# Antibody replacements against a DUF4327 family protein

The target is a DUF4327 family protein from Aphanizomenonaceae.

Target sequence: MTQQVIHPMVKLQRKVQSLIESNIIKPTDSIWKIALLYGDDWQHWKRELQDFGFSMQDPIGELLAVEAWDEE

Starting Fv (heavy chain HC, light chain LC, each numbered sequentially): VH: EVQLVESGGGLVQPGGSLRLSCAASGFSVVPLSYHWVRQAPGKGLEWVAEFRPNMQLTYYADSVKGRFTISADTSKNTAYLQMNSLRAEDTAVYYCARFGREKRKRGRLSEKNYWGQGTLVTVSS VL: DIQMTQSPSSLSASVGDRVTITCRASQSFRFGMAWYQQKPGKAPKLLIYSTENLDSGVPSRFSGSRSGTDFTLTISSLQPEDFATYYCQQLYFFLYTFGQGTKVEIK

Predicted starting complex, target first:
């Protein structure tokens, strides 16, 4: 069965945006703060973010600014 | 090549409404954010609104919240700015812009930045 | 919120001069800065993105740099076509605020 799949980083961005809308985090906060979302999954997402060139100290706003994600 | 063309500007009375359009052509790739930026005569640039198609999010400058609505029809590659309850201070050239940031694994940041030539909105009695 | 203070508001210089324009952020942050050139009656044109990267087709006499909260646009040897107003812009916090502009006049 073939499905159109939303890129995992877009799903991450959506979850992060919902935390901002709930005033739990701010765009000026470090990416470290999104560990709140992920518990056991955080090491995976940390690695993905690092593979895309993010530092964990980068502002969350830099993550949210990305419009397209290219695996290659 | 990529072009953005604004339309819908004109003269309108205070309290009136106007709808701006921004048609994009020459695009063959993923939708970018739509932005409206305005410039009052003799003044600097003021960002007005953003629509992000990928996330279906809108953002507005405080000066226009509750009065302006940004939207887009991605099938027509066109953005809109609905402007209601217009005031004299809304008089400006309104630019449509499209910004996009692409991230690639182990690659460099790529930024795209396109502007239209603007459409004049005059709010006057 | 982060305020952007652009200086000077205007300057006059001769062809060949080195020109420096500064945008100061009110807080330390890791975001980059965009720089735009605008000539009368025209849309803004991107010069620099992410603090120091020249946009395609921008002459190499333009450069961008950062020191702490100060972001700088430099024109190493001013040319007659560089008469324009220059704006900085923060793009990456949903705070798409422009600096107030610097008008560069050729003597």
């Amino acid at each position: 069965m073939t499905q159109q799949v939303i890129h995992p980083m877009v799903k991450l961005q959506r979850k992060v945006q919902s935390l901002i809308e709930s005033n739990i985090i701010k765009p000026t906060d470090s990416i470290w703060k999104i560990a709140l979302l992920y518990g056991d999954d955080w090491q995976h997402w940390k690695r993905e973010l690092q593979d895309f060139g993010f530092s964990m100290q980068d502002p969350i706003g830099e993550l949210l600014a990305v419009e397209a994600w290219d695996e290659e | 090549e990529v072009q953005l063309v604004e339309s819908g500007g004109g003269l309108v009375q205070p309290g009136g409404s106007l709808r701006l359009s921004c048609a994009a052509s020459g695009f063959s790739v993923v939708p970018l954010s739509y932005h409206w930026v305005r410039q009052a005569p003799g003044k600097g640039l003021e960002w007005v609104a953003e629509f992000r198609p990928n996330m279906q999010l809108t953002y507005y400058a405080d000066s226009v919240k509750g009065r302006f609505t940004i939207s887009a029809d991605t099938s027509k590659n066109t953005a809109y700015l609905q402007m209601n309850s217009l005031r004299a201070e809304d008089t400006a050239v309104y630019y449509c812009a499209r910004f996009g940031r692409e991230k690639r694994k182990r690659g460099r940041l790529s930024e795209k930045n396109y502007w239209g030539q603007g459409t004049l909105v005059t709010v006057s009695s | 919120d982060i305020q952007m203070t652009q200086s000077p508001s205007s300057l006059s210089a001769s062809v060949g001069d080195r020109v420096t324009i500064t945008c100061r952020a009110s807080q330390s942050f890791r975001f980059g800065m965009a720089w735009y050139q605008q000539k009368p009656g025209k849309a803004p044109k991107l010069l620099i993105y992410s603090t120091e990267n020249l946009d395609s087709g921008v002459p190499s006499r333009f450069s961008g740099s950062r020191s702490g909260t100060d972001f700088t646009l430099t024109i190493s040897s001013l040319q007659p076509e560089d008469f324009a107003t220059y704006y900085c812009q923060q793009l990456y916090f949903f705070l798409y605020t422009f600096g107030q502009g610097t008008k560069v006049e050729i003597k």

All structures and binding effects here are computed from modelled interfaces, not measured.

## HC Met55Leu

Is binding impaired by HC Met55Leu?

Prediction: No, it's preserved. In CDR-H2, methionine lies against target helix residues Gln13, Arg14 and Gln17. The shorter leucine reaches only Gln13, so the extra reach seems dispensable. The starting design remains the incumbent.

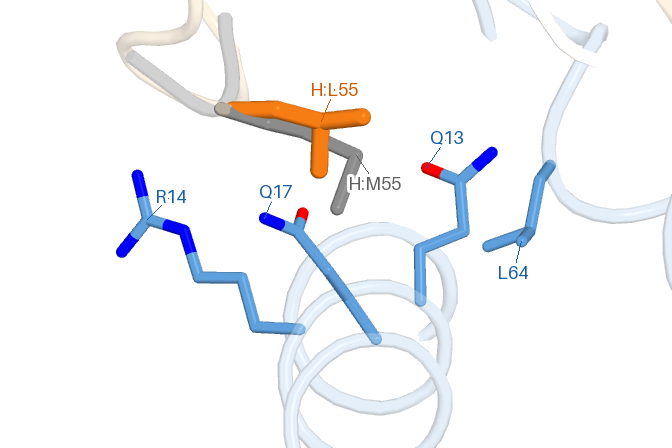
HC Met55Leu near target Gln13, Arg14 and Gln17, with the old side chain gray, the new orange and target residues blue. The close-ups each come from a single predicted structure, whose polar contacts are dashed; a bond that most other predictions lack is treated as absent in the text.

## HC Leu32Phe + Arg52Tyr + Leu57Gly

Does this mutant stick better to the target?

Prediction: No, about equally well, so the incumbent stays. In CDR-H2, Tyr52 rests on target Glu67, giving up arginine's salt bridge there and its hydrogen bonds to the target backbone. Gly57 loses target Gln17, while Phe32 in CDR-H1 only grazes the surface. The contacts don't explain why these losses are tolerated.

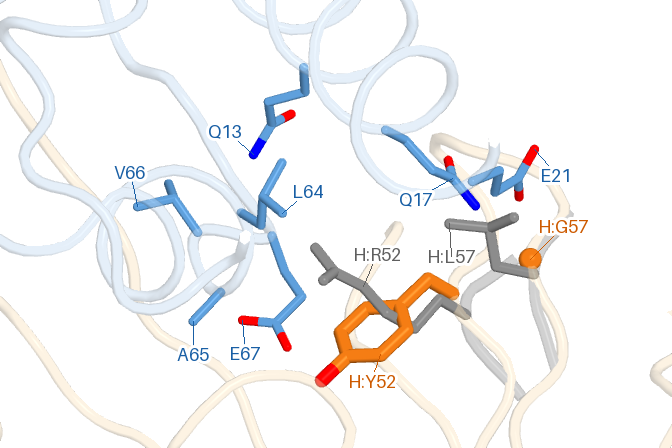
HC Arg52Tyr and Leu57Gly near target Gln17, Leu64, Val66 and Glu67.

## HC Met55Leu + Arg101Met + Arg104Thr

True or false: these replacements boost affinity?

Prediction: False; affinity stays level, and none is kept. Leu55 again loses target Gln17. In CDR-H3, Met101 loses target Ala65 and Thr104 loses target Glu72. Position 101 still hydrogen-bonds backbone to backbone with target Glu67 and Ala68, which may matter more than its side chain.

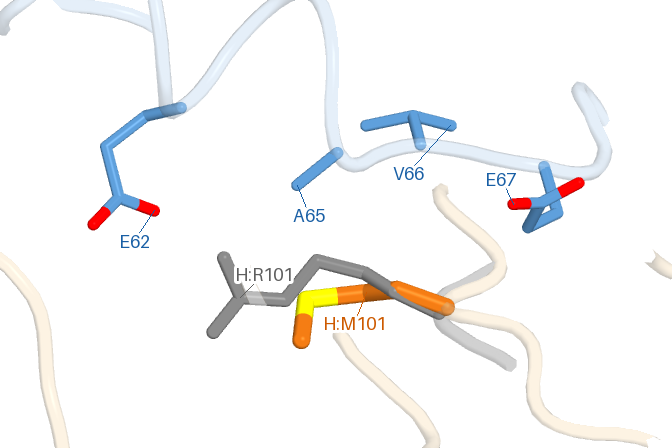
HC Arg101Met near target Ala65, Val66 and Glu67.

## HC Leu32Asp + LC Tyr92Phe

Can you say whether this pair raises binding?

Prediction: It doesn't; it lowers it, and the incumbent stays. No reliable bound arrangement emerges. HC Leu32 skims target Glu67, where aspartate could be repelled. LC Tyr92 in CDR-L3 contacts target Glu62 and Ala65, and phenylalanine removes its hydroxyl. Either change could be responsible.

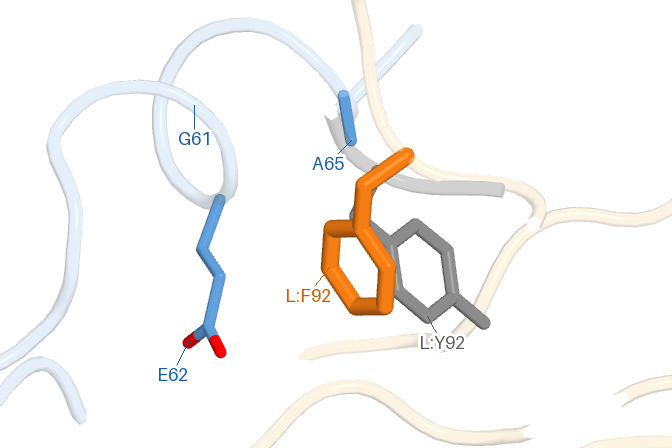
LC Tyr92Phe near target Gly61, Glu62 and Ala65.

## HC Met55Leu + Gly100Tyr + Lys103Arg

In which direction do these replacements shift affinity?

Prediction: Upward; affinity likely rises, and this mutant becomes the incumbent. In CDR-H3, Tyr100 lies against target Glu67, which glycine hardly reaches. Arg103 keeps lysine's backbone bonds and packing against target Phe54, Val66 and Trp69. Its branched tip, rich in hydrogen-bond donors, also engages the backbone of target Phe52 and Gly53. Leu55 is neutral alone, so the gain probably comes from one or both CDR-H3 changes.

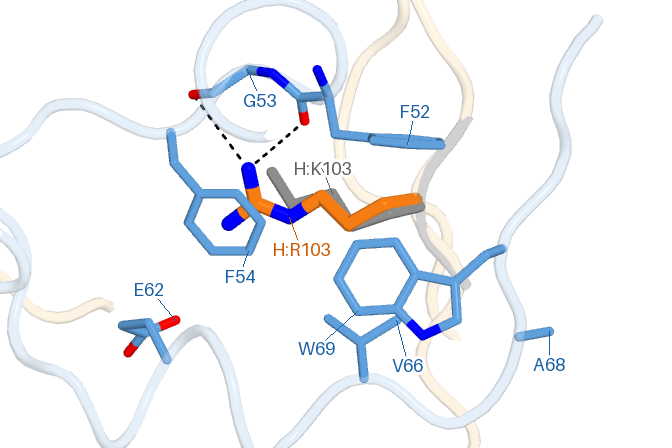
HC Lys103Arg among target Phe52, Gly53, Phe54, Val66 and Trp69.

## HC Leu32Pro

Does HC Leu32Pro make a better or a worse binder?

Prediction: Neither; it stays comparable and is not kept. Both side chains merely brush target Glu67, and CDR-H1 apparently accommodates proline's rigid ring.

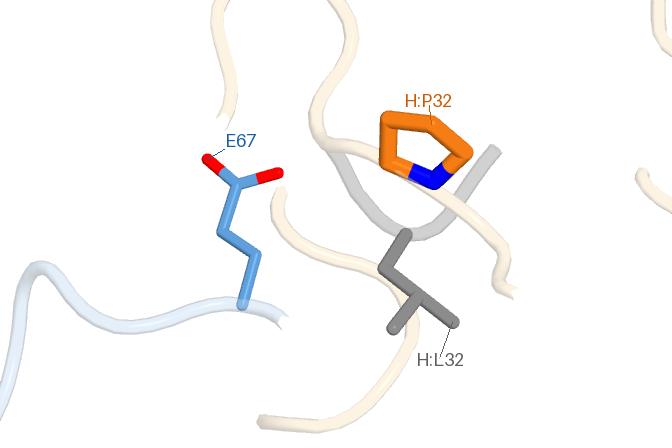
HC Leu32Pro beside target Glu67.

## HC Ser33Tyr + Arg103Lys

Is binding impaired by this pair?

Prediction: Yes, severely, and the incumbent stays. The mutant has no dependable placement on the target. Ser33 in CDR-H1 hydrogen-bonds to target Glu67, where a bulky tyrosine may not fit. Lys103 removes arginine's branched tip, but the starting design accommodates lysine, so Tyr33 is the likelier cause.

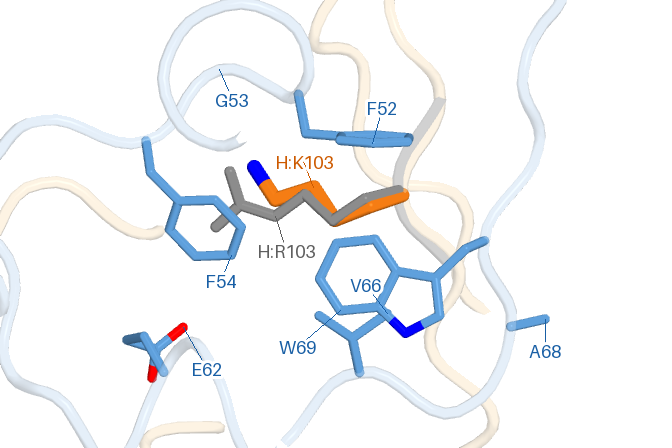
HC Arg103Lys among target Phe52, Gly53, Phe54 and Trp69.

## HC Leu55Glu + Lys105Trp + LC Phe93Val

Does this mutant grip the target more tightly?

Prediction: No, far less tightly, so it is dropped. Its binding geometry is uncertain. HC Lys105 in CDR-H3 forms salt bridges with target Glu48 and Glu71, which tryptophan cannot do. HC Glu55 puts charge where leucine meets target Gln13 and Arg14, and LC Val93 shrinks a side chain touching target Leu64. All three could contribute.

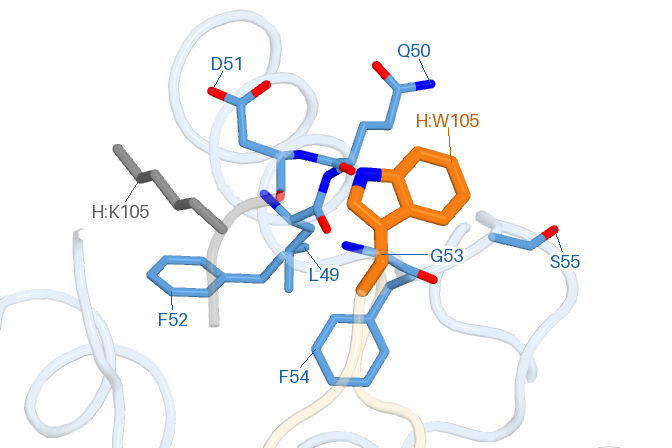
HC Lys105Trp, laid onto the incumbent's pose, near target Asp51, Phe52 and Gly53.

## HC Phe99Lys + Tyr100Glu + Arg101Val

True or false: these CDR-H3 replacements boost affinity?

Prediction: False; affinity falls steeply, and the incumbent stays. No convincing complex forms. Glu100 puts negative charge where tyrosine meets target Glu67, inviting repulsion. Phe99 scarcely contacts the target, but replacing it might disturb the loop's base. Val101 replaces an arginine resting on target Ala65. Their effects cannot be separated here.

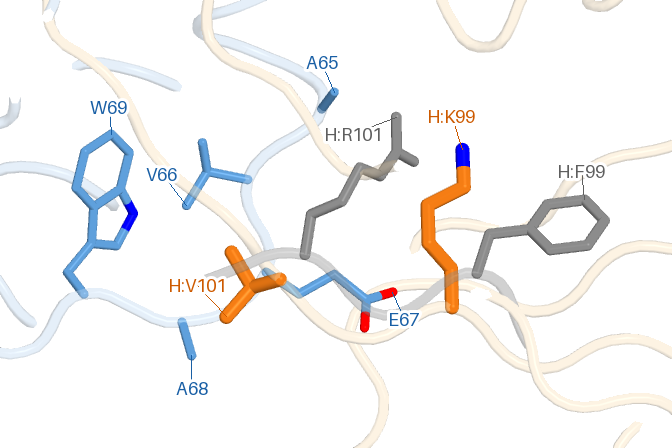
HC Arg101Val and Phe99Lys, laid onto the incumbent's pose, near target Ala65, Glu67 and Ala68.

## HC Lys105Asn + LC Arg30Asn + Tyr92Thr

Can you say whether this combination raises binding?

Prediction: It doesn't; it lowers it, and nothing is kept. HC Asn105 trades salt bridges with target Glu48 and Glu71 for hydrogen bonds to Glu71 and Glu72. LC Asn30 in CDR-L1 makes a similar trade at target Asp58, and LC Thr92 loses tyrosine's packing on target Pro27 and Thr28. Losing two positive charges against an acidic surface plausibly contributes.

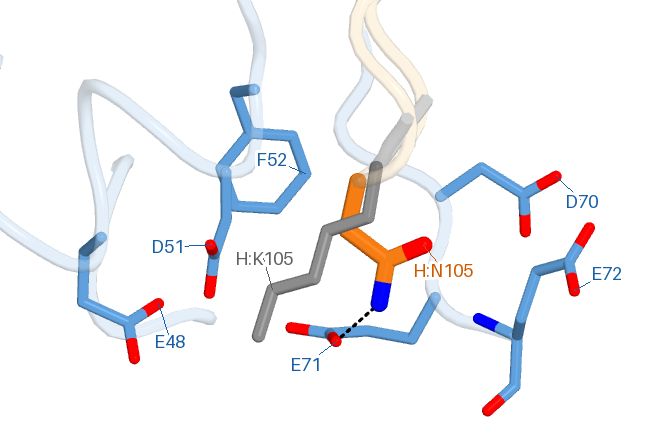
HC Lys105Asn near target Glu48, Asp51, Glu71 and Glu72.

## HC Lys105Arg

In which direction does HC Lys105Arg shift affinity?

Prediction: Upward; affinity likely rises, giving a new incumbent. Arginine keeps the salt bridges to target Glu48 and Glu71 and adds one to Asp51, which neighboring HC Arg106 now also bridges. Both lysine and arginine are positive, so the advantage probably lies in arginine's broader tip, which can span several carboxylates.

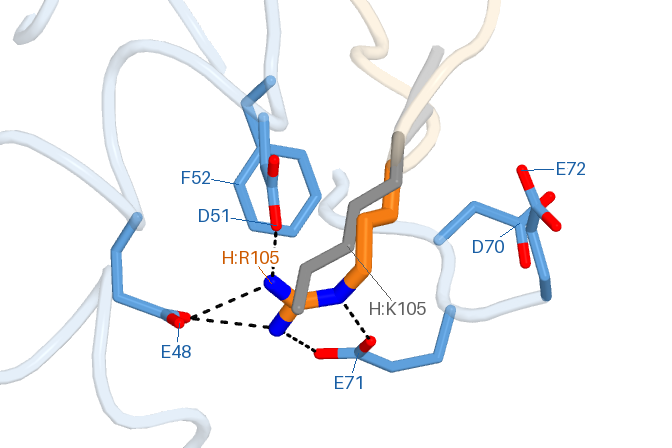
HC Lys105Arg among target Glu48, Asp51, Phe52 and Glu71.

## HC Leu32His + Glu102Lys

Does this pair make a better or a worse binder?

Prediction: Neither; it stays comparable, and the incumbent stands. In CDR-H3, Lys102 turns a like-charge encounter with target Asp70 into a salt bridge, while His32 adds a hydrogen bond to the backbone of target Glu67. Both look favorable, so the contacts leave the flat result unexplained.

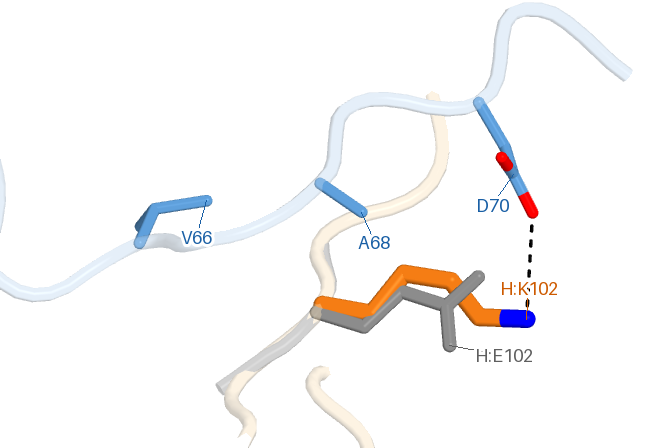
HC Glu102Lys near target Ala68 and Asp70.

## HC Leu55Val + LC Tyr92Phe + Phe94Asn

Is binding impaired by these replacements?

Prediction: No, it's preserved, though none is kept. HC Val55 only grazes target Arg14. LC Asn94 loses target Pro27, while LC Phe92 picks up Pro27 and Thr28, perhaps compensating. Tolerance of Phe92 here points toward HC Asp32 as the problem in their earlier pairing.

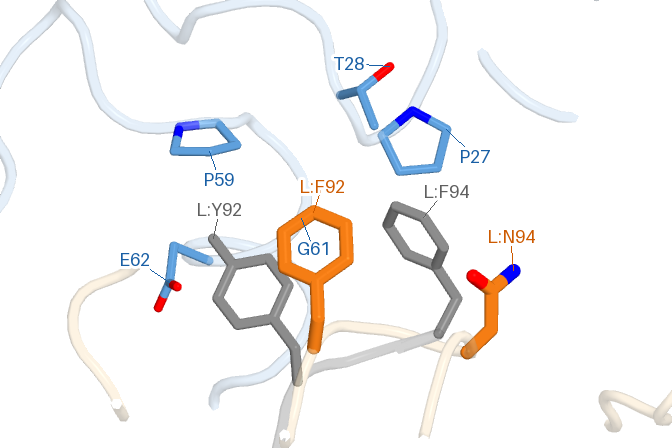
LC Tyr92Phe and Phe94Asn near target Pro27, Thr28, Pro59 and Gly61.

## HC Arg103His + Arg105Lys

Does this mutant stick better to the target?

Prediction: No, far worse, and the incumbent stays. The binder shifts, and neither position keeps a stable contact, forfeiting both the aromatic packing and the acidic cluster. Earlier incumbents accommodate Lys105, so suspicion falls mainly on His103, which is shorter than arginine and mostly uncharged.

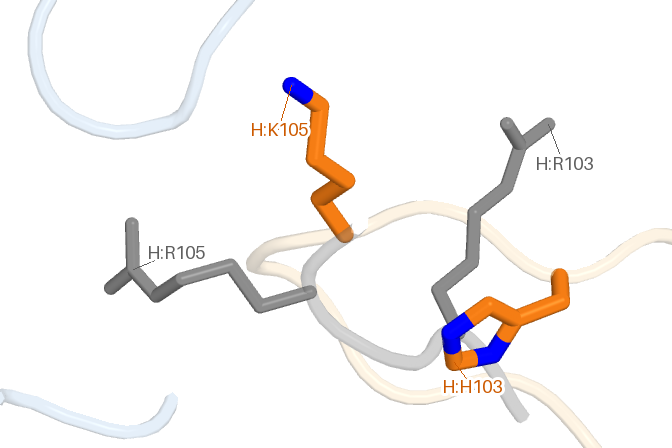
HC Arg103His and Arg105Lys, with the incumbent laid onto the mutant's pose and no target residue close enough to draw.

## HC Leu57Thr + Arg105Asn

True or false: this pair boosts affinity?

Prediction: False; affinity drops sharply, and the pair is discarded. Asn105 keeps its backbone bond to target Asp70 but loses the salt bridges to Glu48, Asp51 and Glu71; HC Arg106 loses its bridge too. Thr57 slips off target Gln17. Since a Gly57 mutant is tolerated, the missing charge is the likelier cause.

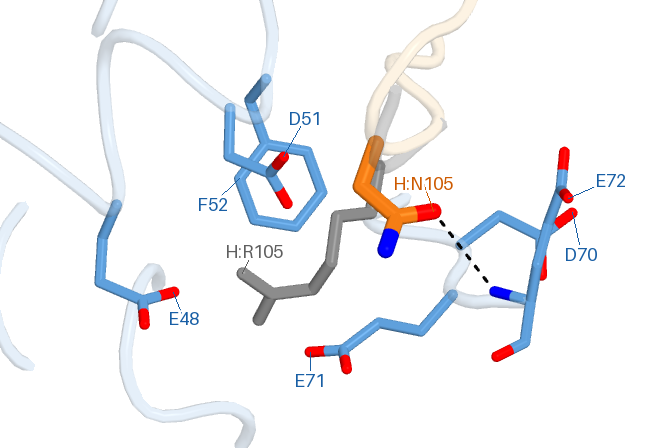
HC Arg105Asn near target Glu48, Asp51, Asp70 and Glu71.

## HC Leu57Thr + LC Arg30Ser + Phe93Gly

Can you say whether these replacements raise binding?

Prediction: They don't; binding is flat, and the incumbent stays. HC Thr57 holds onto target Gln17. LC Ser30 loses the salt bridge to target Asp58, and LC Gly93 loses the packing on target Leu64. These LC contacts seem dispensable, further implicating HC position 105 in the earlier declines.

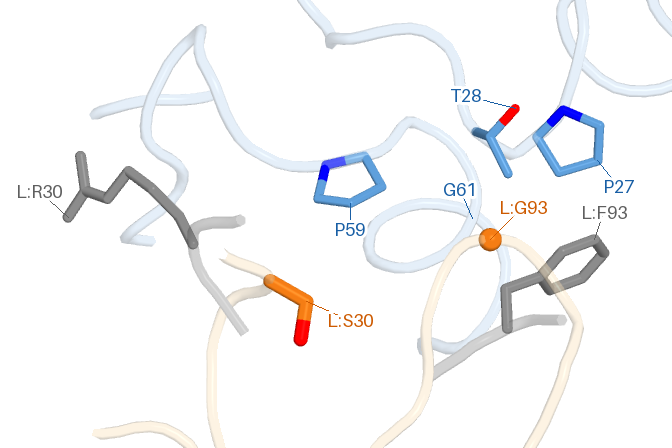
LC Phe93Gly and Arg30Ser near target Pro27, Thr28, Pro59 and Gly61, with the incumbent laid onto the mutant's pose.

## HC Tyr34Ile

In which direction does HC Tyr34Ile shift affinity?

Prediction: Neither; affinity is likely unchanged, and the incumbent stays. This CDR-H1 position makes no lasting target contact with either side chain.

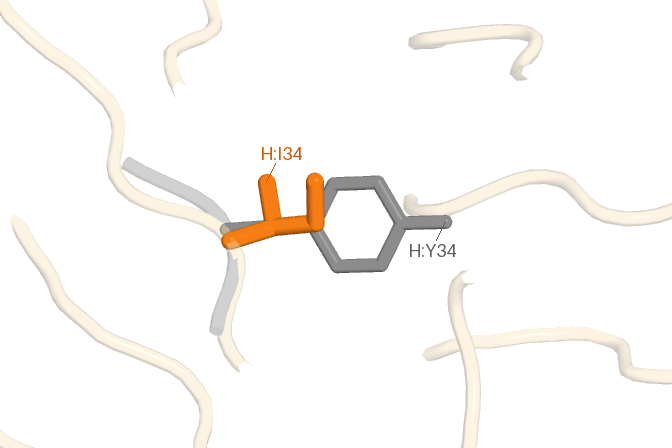
HC Tyr34Ile, with no target residue close enough to draw.

## HC Pro31Thr + Arg101Val

Does this pair make a better or a worse binder?

Prediction: A better binder, and the new incumbent. Val101 gives up arginine's salt bridge with target Glu62 and its contact with Ala65, but nestles against Val66 and keeps the backbone bonds to Glu67 and Ala68. Valine favors extended backbones and may steady this pairing. Thr31 in CDR-H1, like proline, only skims target Glu67, though it could alter the loop's shape. Neither is tested alone. Valine's fit here suggests that Lys99 or Glu100 drives the earlier CDR-H3 triple's decline.

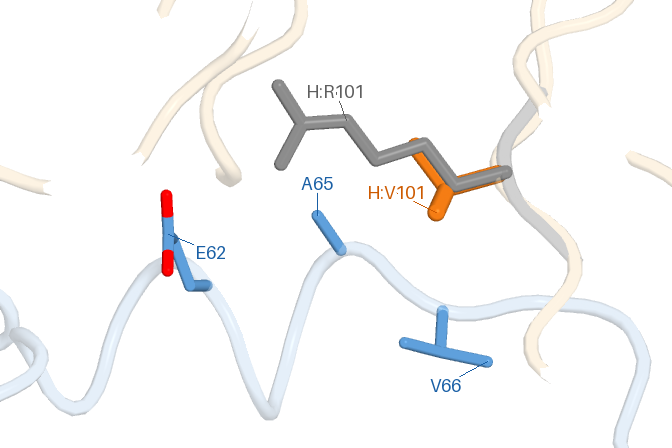
HC Arg101Val near target Glu62, Ala65 and Val66.

## The final design and what the target favors

The best design carries HC Pro31Thr + Met55Leu + Gly100Tyr + Arg101Val + Lys103Arg + Lys105Arg. It is predicted to bind far better than the start, with a confidently modelled interface.

Final sequence: VH: EVQLVESGGGLVQPGGSLRLSCAASGFSVVTLSYHWVRQAPGKGLEWVAEFRPNLQLTYYADSVKGRFTISADTSKNTAYLQMNSLRAEDTAVYYCARFYVERRRRGRLSEKNYWGQGTLVTVSS VL: DIQMTQSPSSLSASVGDRVTITCRASQSFRFGMAWYQQKPGKAPKLLIYSTENLDSGVPSRFSGSRSGTDFTLTISSLQPEDFATYYCQQLYFFLYTFGQGTKVEIK

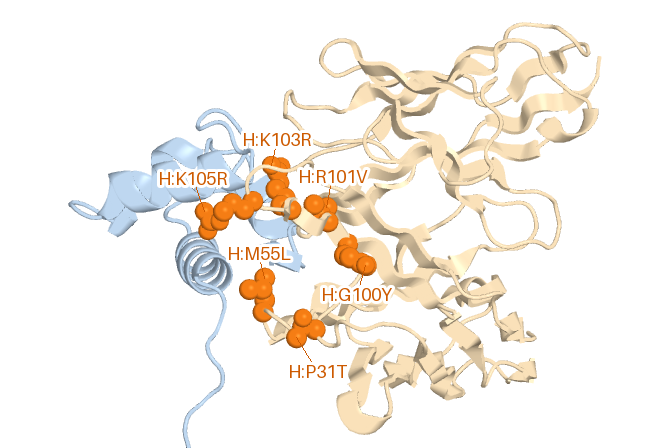
The final complex, with the target pale blue, the binder pale orange and side chains that differ from the start as orange spheres.

The predictions favor an interface carried by CDR-H3, whose backbone pairs with target Glu67, Ala68 and Asp70. Arginine at HC 105 has the clearest support, bridging target Glu48, Asp51 and Glu71. HC 103 appears to need a long, positive side chain, with arginine lying against target Phe52, Phe54, Val66 and Trp69. Tyrosine at HC 100 and compact, hydrophobic valine at HC 101 accompany gains, though only in combinations. Small, polar HC Ser33 seems worth keeping beside target Glu67.

Predicted binding is more forgiving at HC 55 and 57 and at the LC positions tried, and an extra salt bridge does not guarantee a gain. The predictions argue against neutral residues at HC 105 and, on evidence likewise drawn from combined replacements, against histidine at HC 103, bulk at HC 33, and acidic residues at HC 32 or 100 facing target Glu67.